# Designing an antibody Fv against a deaminase

The target is a deaminase, or possibly one domain of it. Its site is made mostly of loops, which offer an antibody Fv exposed backbone, small hydrophobic patches and charges of both signs.

Target sequence: MLKIVSTNQAPQAIGPYSQAICVNGMVYTSGQIGLTPSGEMVQGIEAQTRQVLENLKAILKNAGSGFDKVVKTTIFLSDMDNFGIVNGIYAEFFGEHKPARSTVAVKSLPKEALVEIECIALSN

Starting Fv: VH: QVQLVQSGAEVKKPGSSVKVSCKASGYKFIIAHTSWVRQAPGQGLEYLGYIDWWEGAANYNDKFKGRVTITADKSTSTAYMELSSLRSEDTAVYYCARRSIKKEPFGLDVWGQGTMVTVSS VL: DVVMTQSPLSLPVTLGQPASISCRSSQSLLESNGDNLLYWFQQRPGQSPRRLIYKASNRDSGVPDRFSGSGSGTDFTLKISRVEAEDVGVYYCMQAFQTPYTFGQGTKLEIK

Predicted complex (target, then binder):
């Protein structure tokens, strides 16, 4: 059945959502923005991208997964001009693993974030 | 000017409820949280919880066992804290405080003036 | 809940002398990014709390430089290099590492 993923190593889910859901051998994460686990928004696109990926890393680990098991990412940007910076940091975290990916620019992101990323991954 | 202005003092009987307001000005409240803290006479500070303005959702200190409700009205830039089933030990000054999410420094950086709530028979 | 323990609880100090307040947490307040999520507040008689120090060691704007904070992990200290009359009040440490935020018991500073 559905398994709720919750870790204090990523920002708490304080609304009608979970950090991730595990079902049928798959992990579906909520989109992550550049908040520290304590809820502080880090400043700037580089810092926010790193924080987003650290949050996803913690959530995936708690779900028995990891970046090497991610099958799909979706990247939401406040401005497509940030793509190069985001892509470079993304590549650092995924290494040689290359999940399917969509990248889009949107009108706005929660709490005026500059980047949001969600993942779908295999779980154990 | 960043300001939090609270409603006036209240005297309440045991078993009733109180609702304290906190009007915010001078900042974008949807990128900050409003927290509530109380202080009984001669005592220390006790955290009640906060509201996330974007989500419209609150996080509560379990100590209050569902007696506290924190809400917000975006149209008036006002947060509310309601405490039900009042007891004499709920007599305290109730503060609202801003938790800035985006701007340094993080934490409870701006406080309201406090609202005295007296619970007596 | 994270327990915060202050020492001393009462601090009589001669005007012009230094003062030191200790705060200990029941768990580390060090976040993965290197920040210690420990804060110091001053509450003067009859007033709302005022933040003095954020993230263990950073002085807020408008706070006199005689106030300084130090420490990491579980042990933290607030120092006043030269106590002045307006420093009378109660000082609280607070952790913001996890909710609910919790405060130390308070240290009442008085001029003797």
């Amino acid at each position: 059945m559905l398994k709720i993923v919750s870790t204090n190593q990523a920002p708490q889910a304080i609304g009608p959502y979970s950090q991730a859901i595990c079902v049928n051998g798959m992990v579906y994460t909520s989109g992550q923005i550049g908040l520290t686990p304590s809820g502080e928004m880090v400043q700037g696109i580089e810092a926010q991208t790193r924080q987003v990926l650290e949050n996803l890393k913690a959530i995936l680990k708690n779900a028995g997964s990891g970046f090497d098991k991610v099958v799909k990412t979706t990247i939401f940007l406040s401005d497509m001009d940030n793509f190069g910076i985001v892509n470079g940091i993304y590549a650092e975290f995924f290494g040689e693993h290359k999940p399917a990916r969509s990248t889009v620019a949107v009108k706005s992101l929660p709490k005026e974030a500059l980047v949001e990323i969600e993942c779908i991954a295999l779980s154990n | 000017q960043v300001q939090l202005v609270q409603s006036g003092a209240e005297v309440k009987k045991p078993g009733s409820s109180v609702k304290v307001s906190c009007k915010a000005s001078g900042y974008k409240f949807i990128i900050a949280h409003t927290s509530w803290v109380r202080q009984a006479p001669g005592q220390g500070l006790e955290y009640l919880g906060y509201i996330d303005w974007w989500e419209g959702a609150a996080n509560y200190n379990d100590k209050f066992k569902g007696r506290v409700t924190i809400t917000a009205d975006k149209s008036t830039s006002t947060a509310y804290m309601e405490l039900s089933s009042l007891r004499s030990e709920d007599t305290a000054v109730y503060y609202c405080a801003r938790r800035s999410i985006k701007k340094e420094p993080f934490g409870l950086d701006v406080w309201g003036q406090g609202t005295m709530v007296t619970v007596s028979s | 809940d994270v327990v915060m323990t202050q020492s001393p609880l009462s601090l009589p100090v001669t005007l012009g002398q230094p003062a030191s307040i200790s705060c200990r947490s029941s768990q580390s307040l060090l976040e993965s990014n290197g920040d210690n999520l420990l804060y110091w507040f001053q509450q003067r008689p009859g007033q709302s709390p005022r933040r003095l120090i954020y993230k263990a060691s950073n002085r807020d704007s408008g706070v006199p430089d005689r106030f300084s904070g130090s420490g990491s992990g579980t042990d933290f200290t607030l120092k006043i290099s030269r106590v002045e009359a307006e420093d009378v009040g109660v000082y609280y440490c607070m952790q913001a590492f996890q909710t609910p935020y919790t405060f130390g018991q308070g240290t009442k500073l008085e001029i003797k």

Numbering is sequential along each chain. At the start, heavy-chain CDR-H1 and CDR-H2 cover target I14 and P110 to E112, CDR-H3 runs along target S38 to M41, and the light chain meets target P37, S38 and E40. All structures and binding outcomes here come from computational prediction, not measurement.

## CDR-H3 and its neighbours at the target's S38 loop

In round 1, heavy-chain F106K + light-chain E31L + light-chain Y101T is expected to reduce affinity sharply. Heavy-chain F106 had rested against target S38, G39 and E40, light-chain E31 had hydrogen-bonded to S38, and light-chain Y101 had no stable contact. The variant cannot be placed reliably, perhaps because it gives up both holds on that loop.

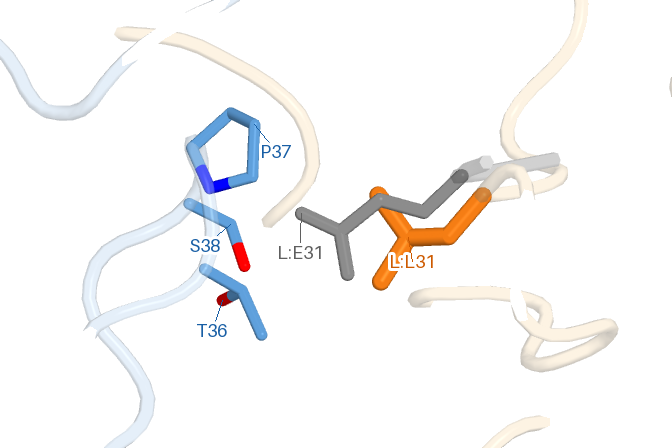
Light-chain E31L is overlaid on the earlier pose near target T36, P37 and S38, with the old side chain gray, the new one orange and target residues blue. Throughout, dashed lines are the polar contacts of just the one model drawn; only those that persist from model to model count as bonds in the text.

Round 2 tries heavy-chain D52W+F106Y, a far poorer predicted binder than the starting design. Its position on the target is uncertain. Tryptophan cannot keep D52's salt bridge to target K111, and tyrosine adds a hydroxyl where F106 meets target S38 to E40. Either could be responsible.

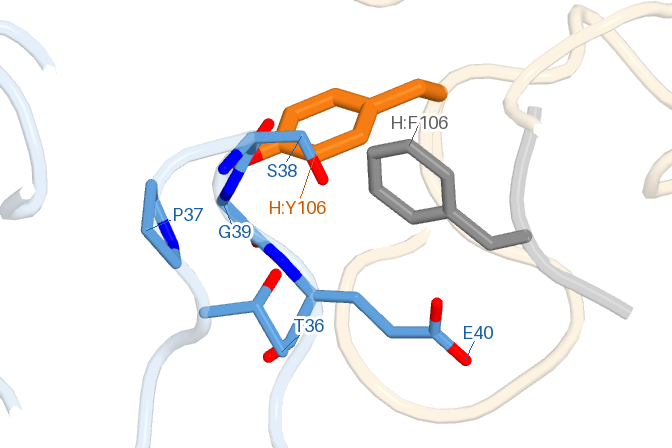
Heavy-chain F106Y is overlaid on the earlier pose beside target T36 to E40.

Heavy-chain R99N, in round 3, is expected to enhance affinity and becomes the running best. Arginine only grazes target S38 and G39, and asparagine makes no lasting contact. No new interaction explains the gain, though removing a long, charged side chain may let the loops settle together more easily.

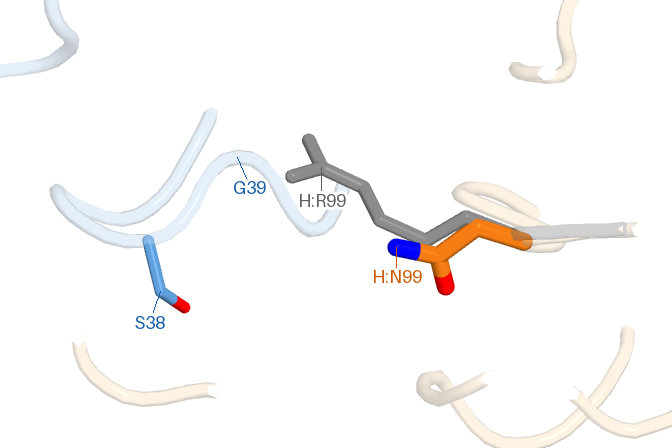
Heavy-chain R99N is shown with target S38 and G39.

Round 4's heavy-chain K102S + light-chain E31D scores about level with the running best and is not kept. Serine still lies against target M41 and trades lysine's hydrogen bond with the target E112 backbone for one with Q43. The shorter aspartate loses the hydrogen bonds to target S38, while heavy-chain N59 and F106 lose their packing with target I14 and S38, respectively. These losses seem to be tolerated or offset.

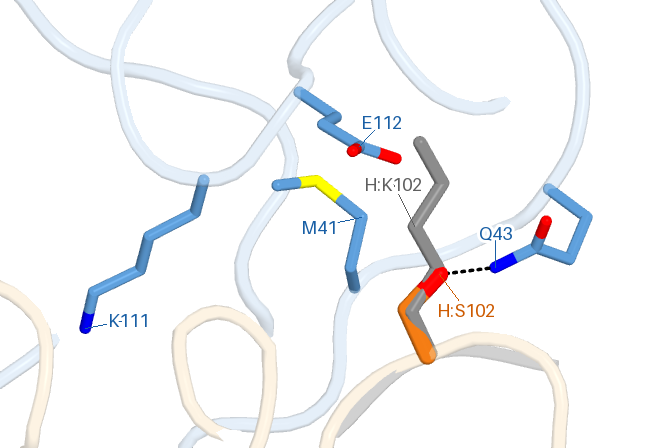
Heavy-chain K102S appears among target M41, Q43, K111 and E112.

## CDR-L1 and the heavy-chain face around target I14

Round 5 combines heavy-chain A32D + heavy-chain G56E + light-chain N33H, giving a better predicted binder that is carried forward. Light-chain N33 only brushes target T36, whereas histidine lies against V42 and hydrogen-bonds to Q51 on a target helix. Neither heavy-chain position has a stable contact before or after, although heavy-chain H33 gains a hydrogen bond to target K111. The new contacts plausibly contribute, but no substitution is tested alone.

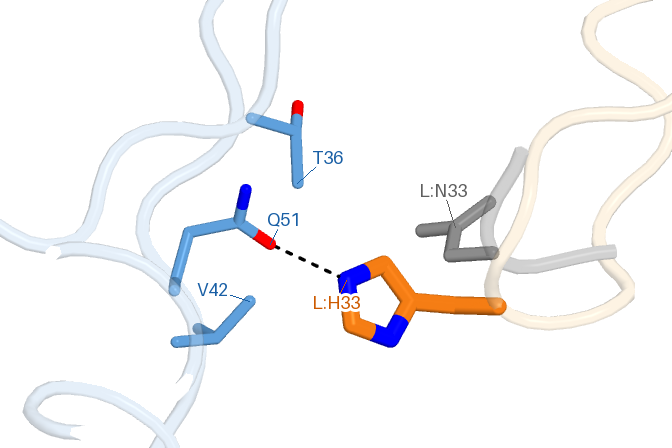
Light-chain N33H is drawn with target T36, V42 and Q51.

In round 6, heavy-chain H33Q+Y50L+P105D scores above the running best and replaces it. Glutamine gives up the hydrogen bond to target K111 and only skims K111 and I14. Leucine touches target I14 more lightly than tyrosine does, and position 105 has no steady contact with either side chain. The contacts do not explain this improvement.

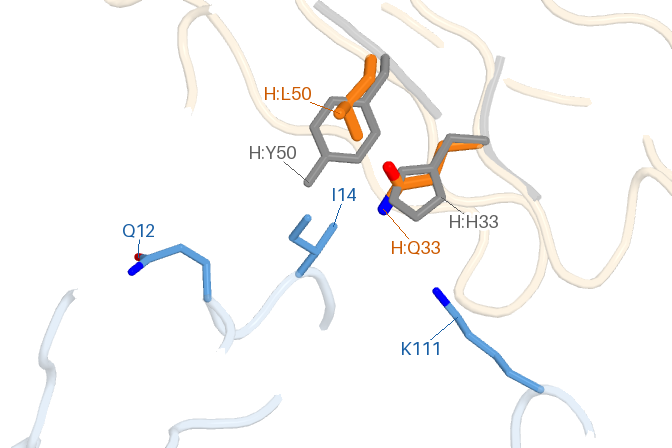
Heavy-chain H33Q+Y50L is shown near target Q12, I14 and K111.

Round 7 makes the single substitution heavy-chain A57N, which is expected to hurt and is dropped. Alanine sits against target I14, but asparagine meets G15 instead, while heavy-chain D52 and E55 come into contact with I14. A small nonpolar group probably suits that hydrophobic side chain better than this more polar arrangement.

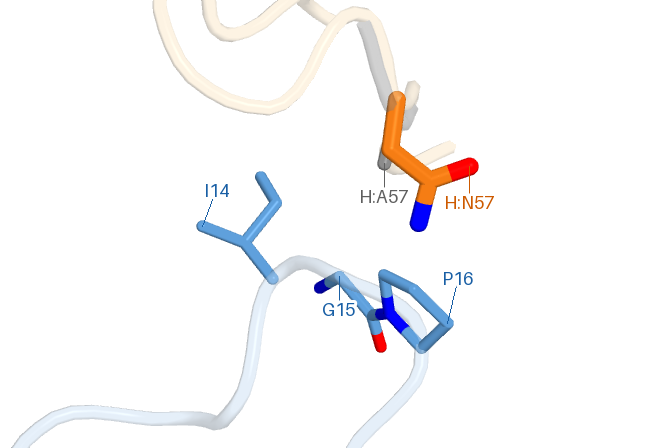
Heavy-chain A57N appears beside target I14, G15 and P16.

## CDR-H2, CDR-H3 and the backbone of target M41

With heavy-chain E55M+A57P+I101V, round 8 scores far below the running best. Beforehand, E55 rests on target G15, A57 meets target I14, and I101 both contacts target M41 and forms a backbone-to-backbone hydrogen bond with it. No dependable pose emerges for the variant. Proline may distort CDR-H2, and valine may offer M41 too little surface, but neither effect can be separated from the change at 55.

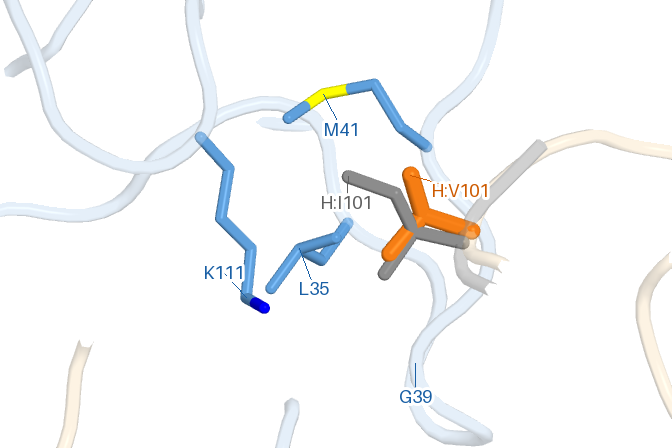
Heavy-chain I101V is drawn with target L35, G39, M41 and K111.

Round 9 changes CDR-H3 alone, with heavy-chain I101L+K103I+F106M, and a large drop in affinity is expected. K103 has only a glancing contact with target E40, while I101 and F106 together cover target S38 to M41. The new complex is too uncertain to read. That stretch may need isoleucine's branching and phenylalanine's flat ring, since staying hydrophobic does not suffice in this combination.

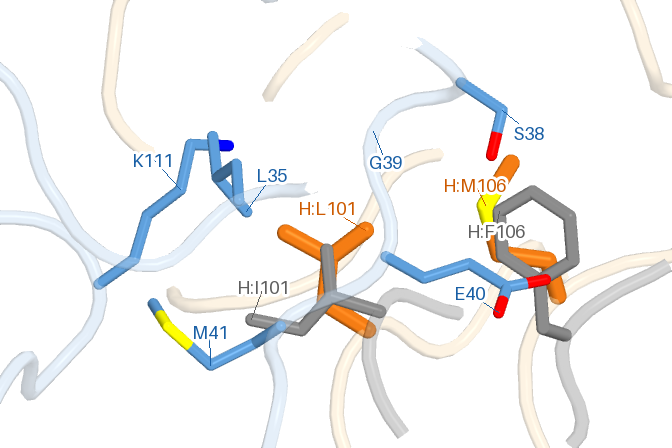
Heavy-chain I101L+F106M is shown against target L35, S38 to M41 and K111.

## The light-chain edge and heavy-chain position 50

Round 10, heavy-chain L50Y + heavy-chain D105E + light-chain H33Y, yields a poorer predicted binder, so the running best stands. Light-chain Y33 leans on target T36, giving up histidine's contact with V42 and hydrogen bond to Q51. Heavy-chain Y50 and D52 both close in on target I14, and position 105 still makes no stable contact. The lost hydrogen bond or crowding at I14 could account for the decline.

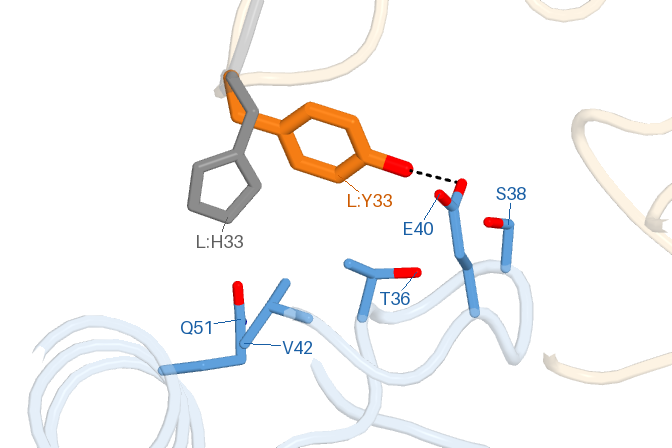
Light-chain H33Y appears with target T36, S38, E40, V42 and Q51.

Light-chain E31D+F97L, in round 11, is expected to help, and both substitutions join the running best. By this stage light-chain E31 lies near the like-charged target E40, and aspartate does too. Phenylalanine and leucine at 97 each just reach target S38. A shorter acid might ease the repulsion, but the contacts show no clear cause.

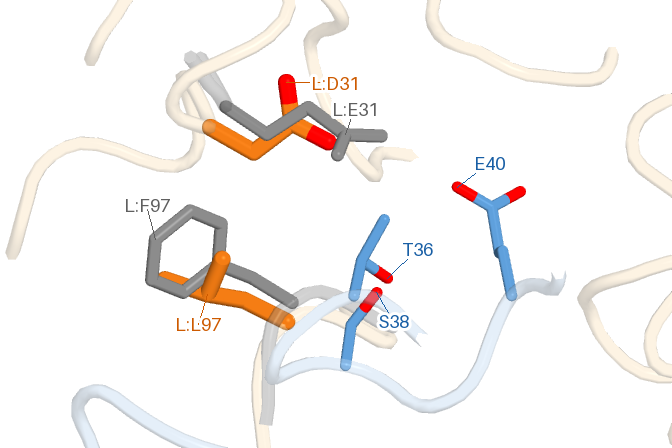
Light-chain E31D+F97L is drawn beside target T36, S38 and E40.

Round 12 pairs heavy-chain L50Y + light-chain D31L and scores far below the running best. Leucine removes the like charge near target E40 but finds no stable contact. Tyrosine again presses against target I14, which gains heavy-chain D52 as a neighbour and loses heavy-chain N59. Heavy-chain I31 also gains a backbone hydrogen bond to target K111. Added contacts and less repulsion evidently do not guarantee a better prediction, and the cause remains unclear.

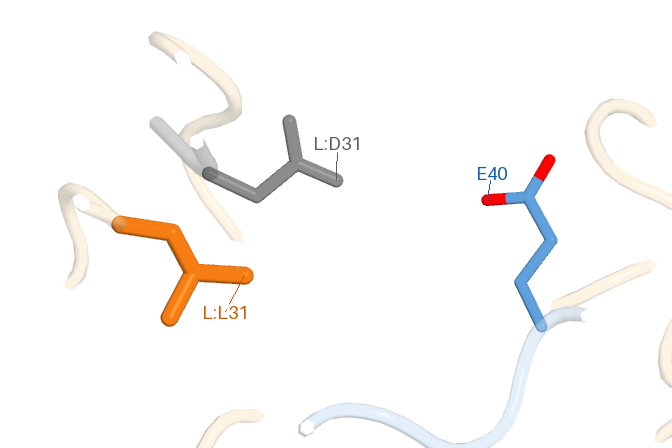
Light-chain D31L is shown with target E40.

## CDR-H2 and CDR-L3 along target Q12 to G15

In round 13, heavy-chain E55K + heavy-chain A58T + light-chain T99K is expected to hurt badly. In the running best, heavy-chain E55 lies against target G15, heavy-chain A58 grazes target I14, and light-chain T99 hydrogen-bonds to target Q12. The variant has no trustworthy placement. Reversing a charge in the loop that binds target K111 may be unfavorable, as may replacing a short hydrogen-bond partner with lysine.

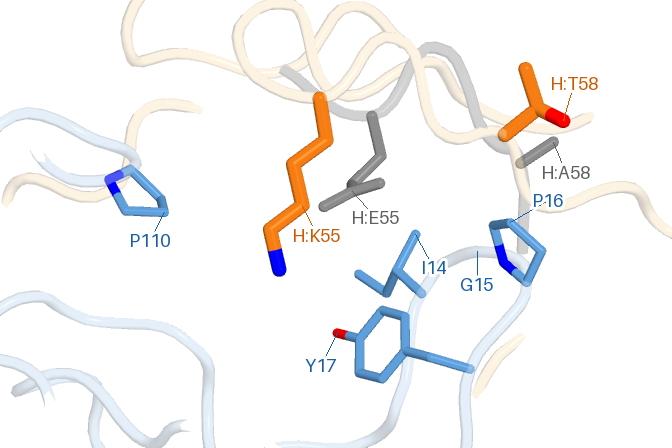
Heavy-chain E55K+A58T appears near target I14 to Y17 and P110.

Round 14 brings heavy-chain D52S + heavy-chain A57M + light-chain T99N, a much poorer predicted binder than the running best. Its contacts cannot be assigned with confidence. Serine cannot form the salt bridge to target K111, methionine may be too large beside target I14, and asparagine may miss threonine's hydrogen bond to target Q12.

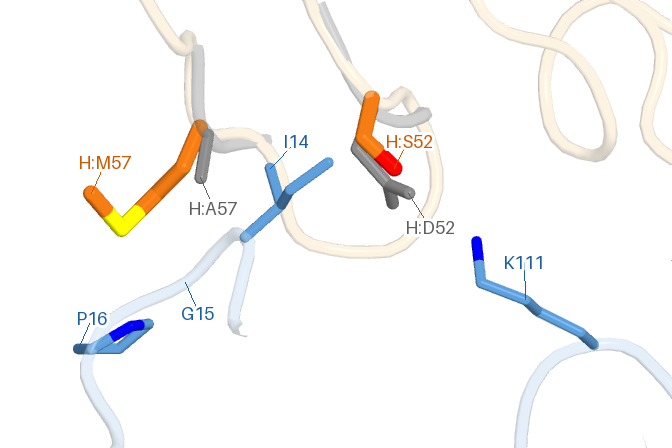
Heavy-chain D52S+A57M is drawn with target I14, G15, P16 and K111.

## The whole interface

The best design overall comes from round 11 and scores far above the start, with a confidently predicted interface. It carries heavy-chain A32D+H33Q+Y50L+G56E+R99N+P105D and light-chain E31D+N33H+F97L.

Final Fv: VH: QVQLVQSGAEVKKPGSSVKVSCKASGYKFIIDQTSWVRQAPGQGLEYLGLIDWWEEAANYNDKFKGRVTITADKSTSTAYMELSSLRSEDTAVYYCARNSIKKEDFGLDVWGQGTMVTVSS VL: DVVMTQSPLSLPVTLGQPASISCRSSQSLLDSHGDNLLYWFQQRPGQSPRRLIYKASNRDSGVPDRFSGSGSGTDFTLKISRVEAEDVGVYYCMQALQTPYTFGQGTKLEIK

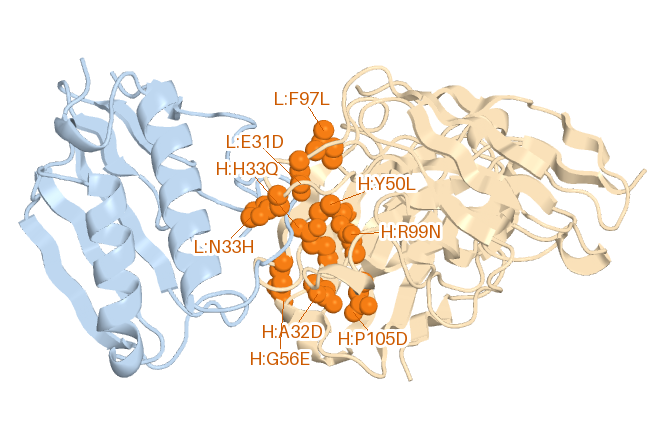
The whole final complex shows the target in pale blue, the binder in pale orange and the side chains that differ from the start as orange spheres.

The predictions favor keeping the central contacts and adjusting their surroundings. In the heavy chain, that means an acid at 52 for target K111, isoleucine at 101 against target M41, phenylalanine at 106 over target S38 to E40, and a small alanine at 57 beside target I14. Heavy-chain K28, I31, W54 and N59 also carry the interface, as does the salt bridge from light-chain K55 to target E40, but none is varied.

At the edges, the predictions favor asparagine over arginine at heavy-chain 99. They also lean toward light-chain histidine at 33 for target Q51, threonine at 99 for target Q12, and an acid at 31 despite nearby target E40. They disfavor combinations that restore heavy-chain Y50, put leucine at light-chain 31, or replace heavy-chain D52, E55, A57, I101 or F106. Only heavy-chain R99N and A57N are tested alone, so the other preferences are inferred from grouped substitutions.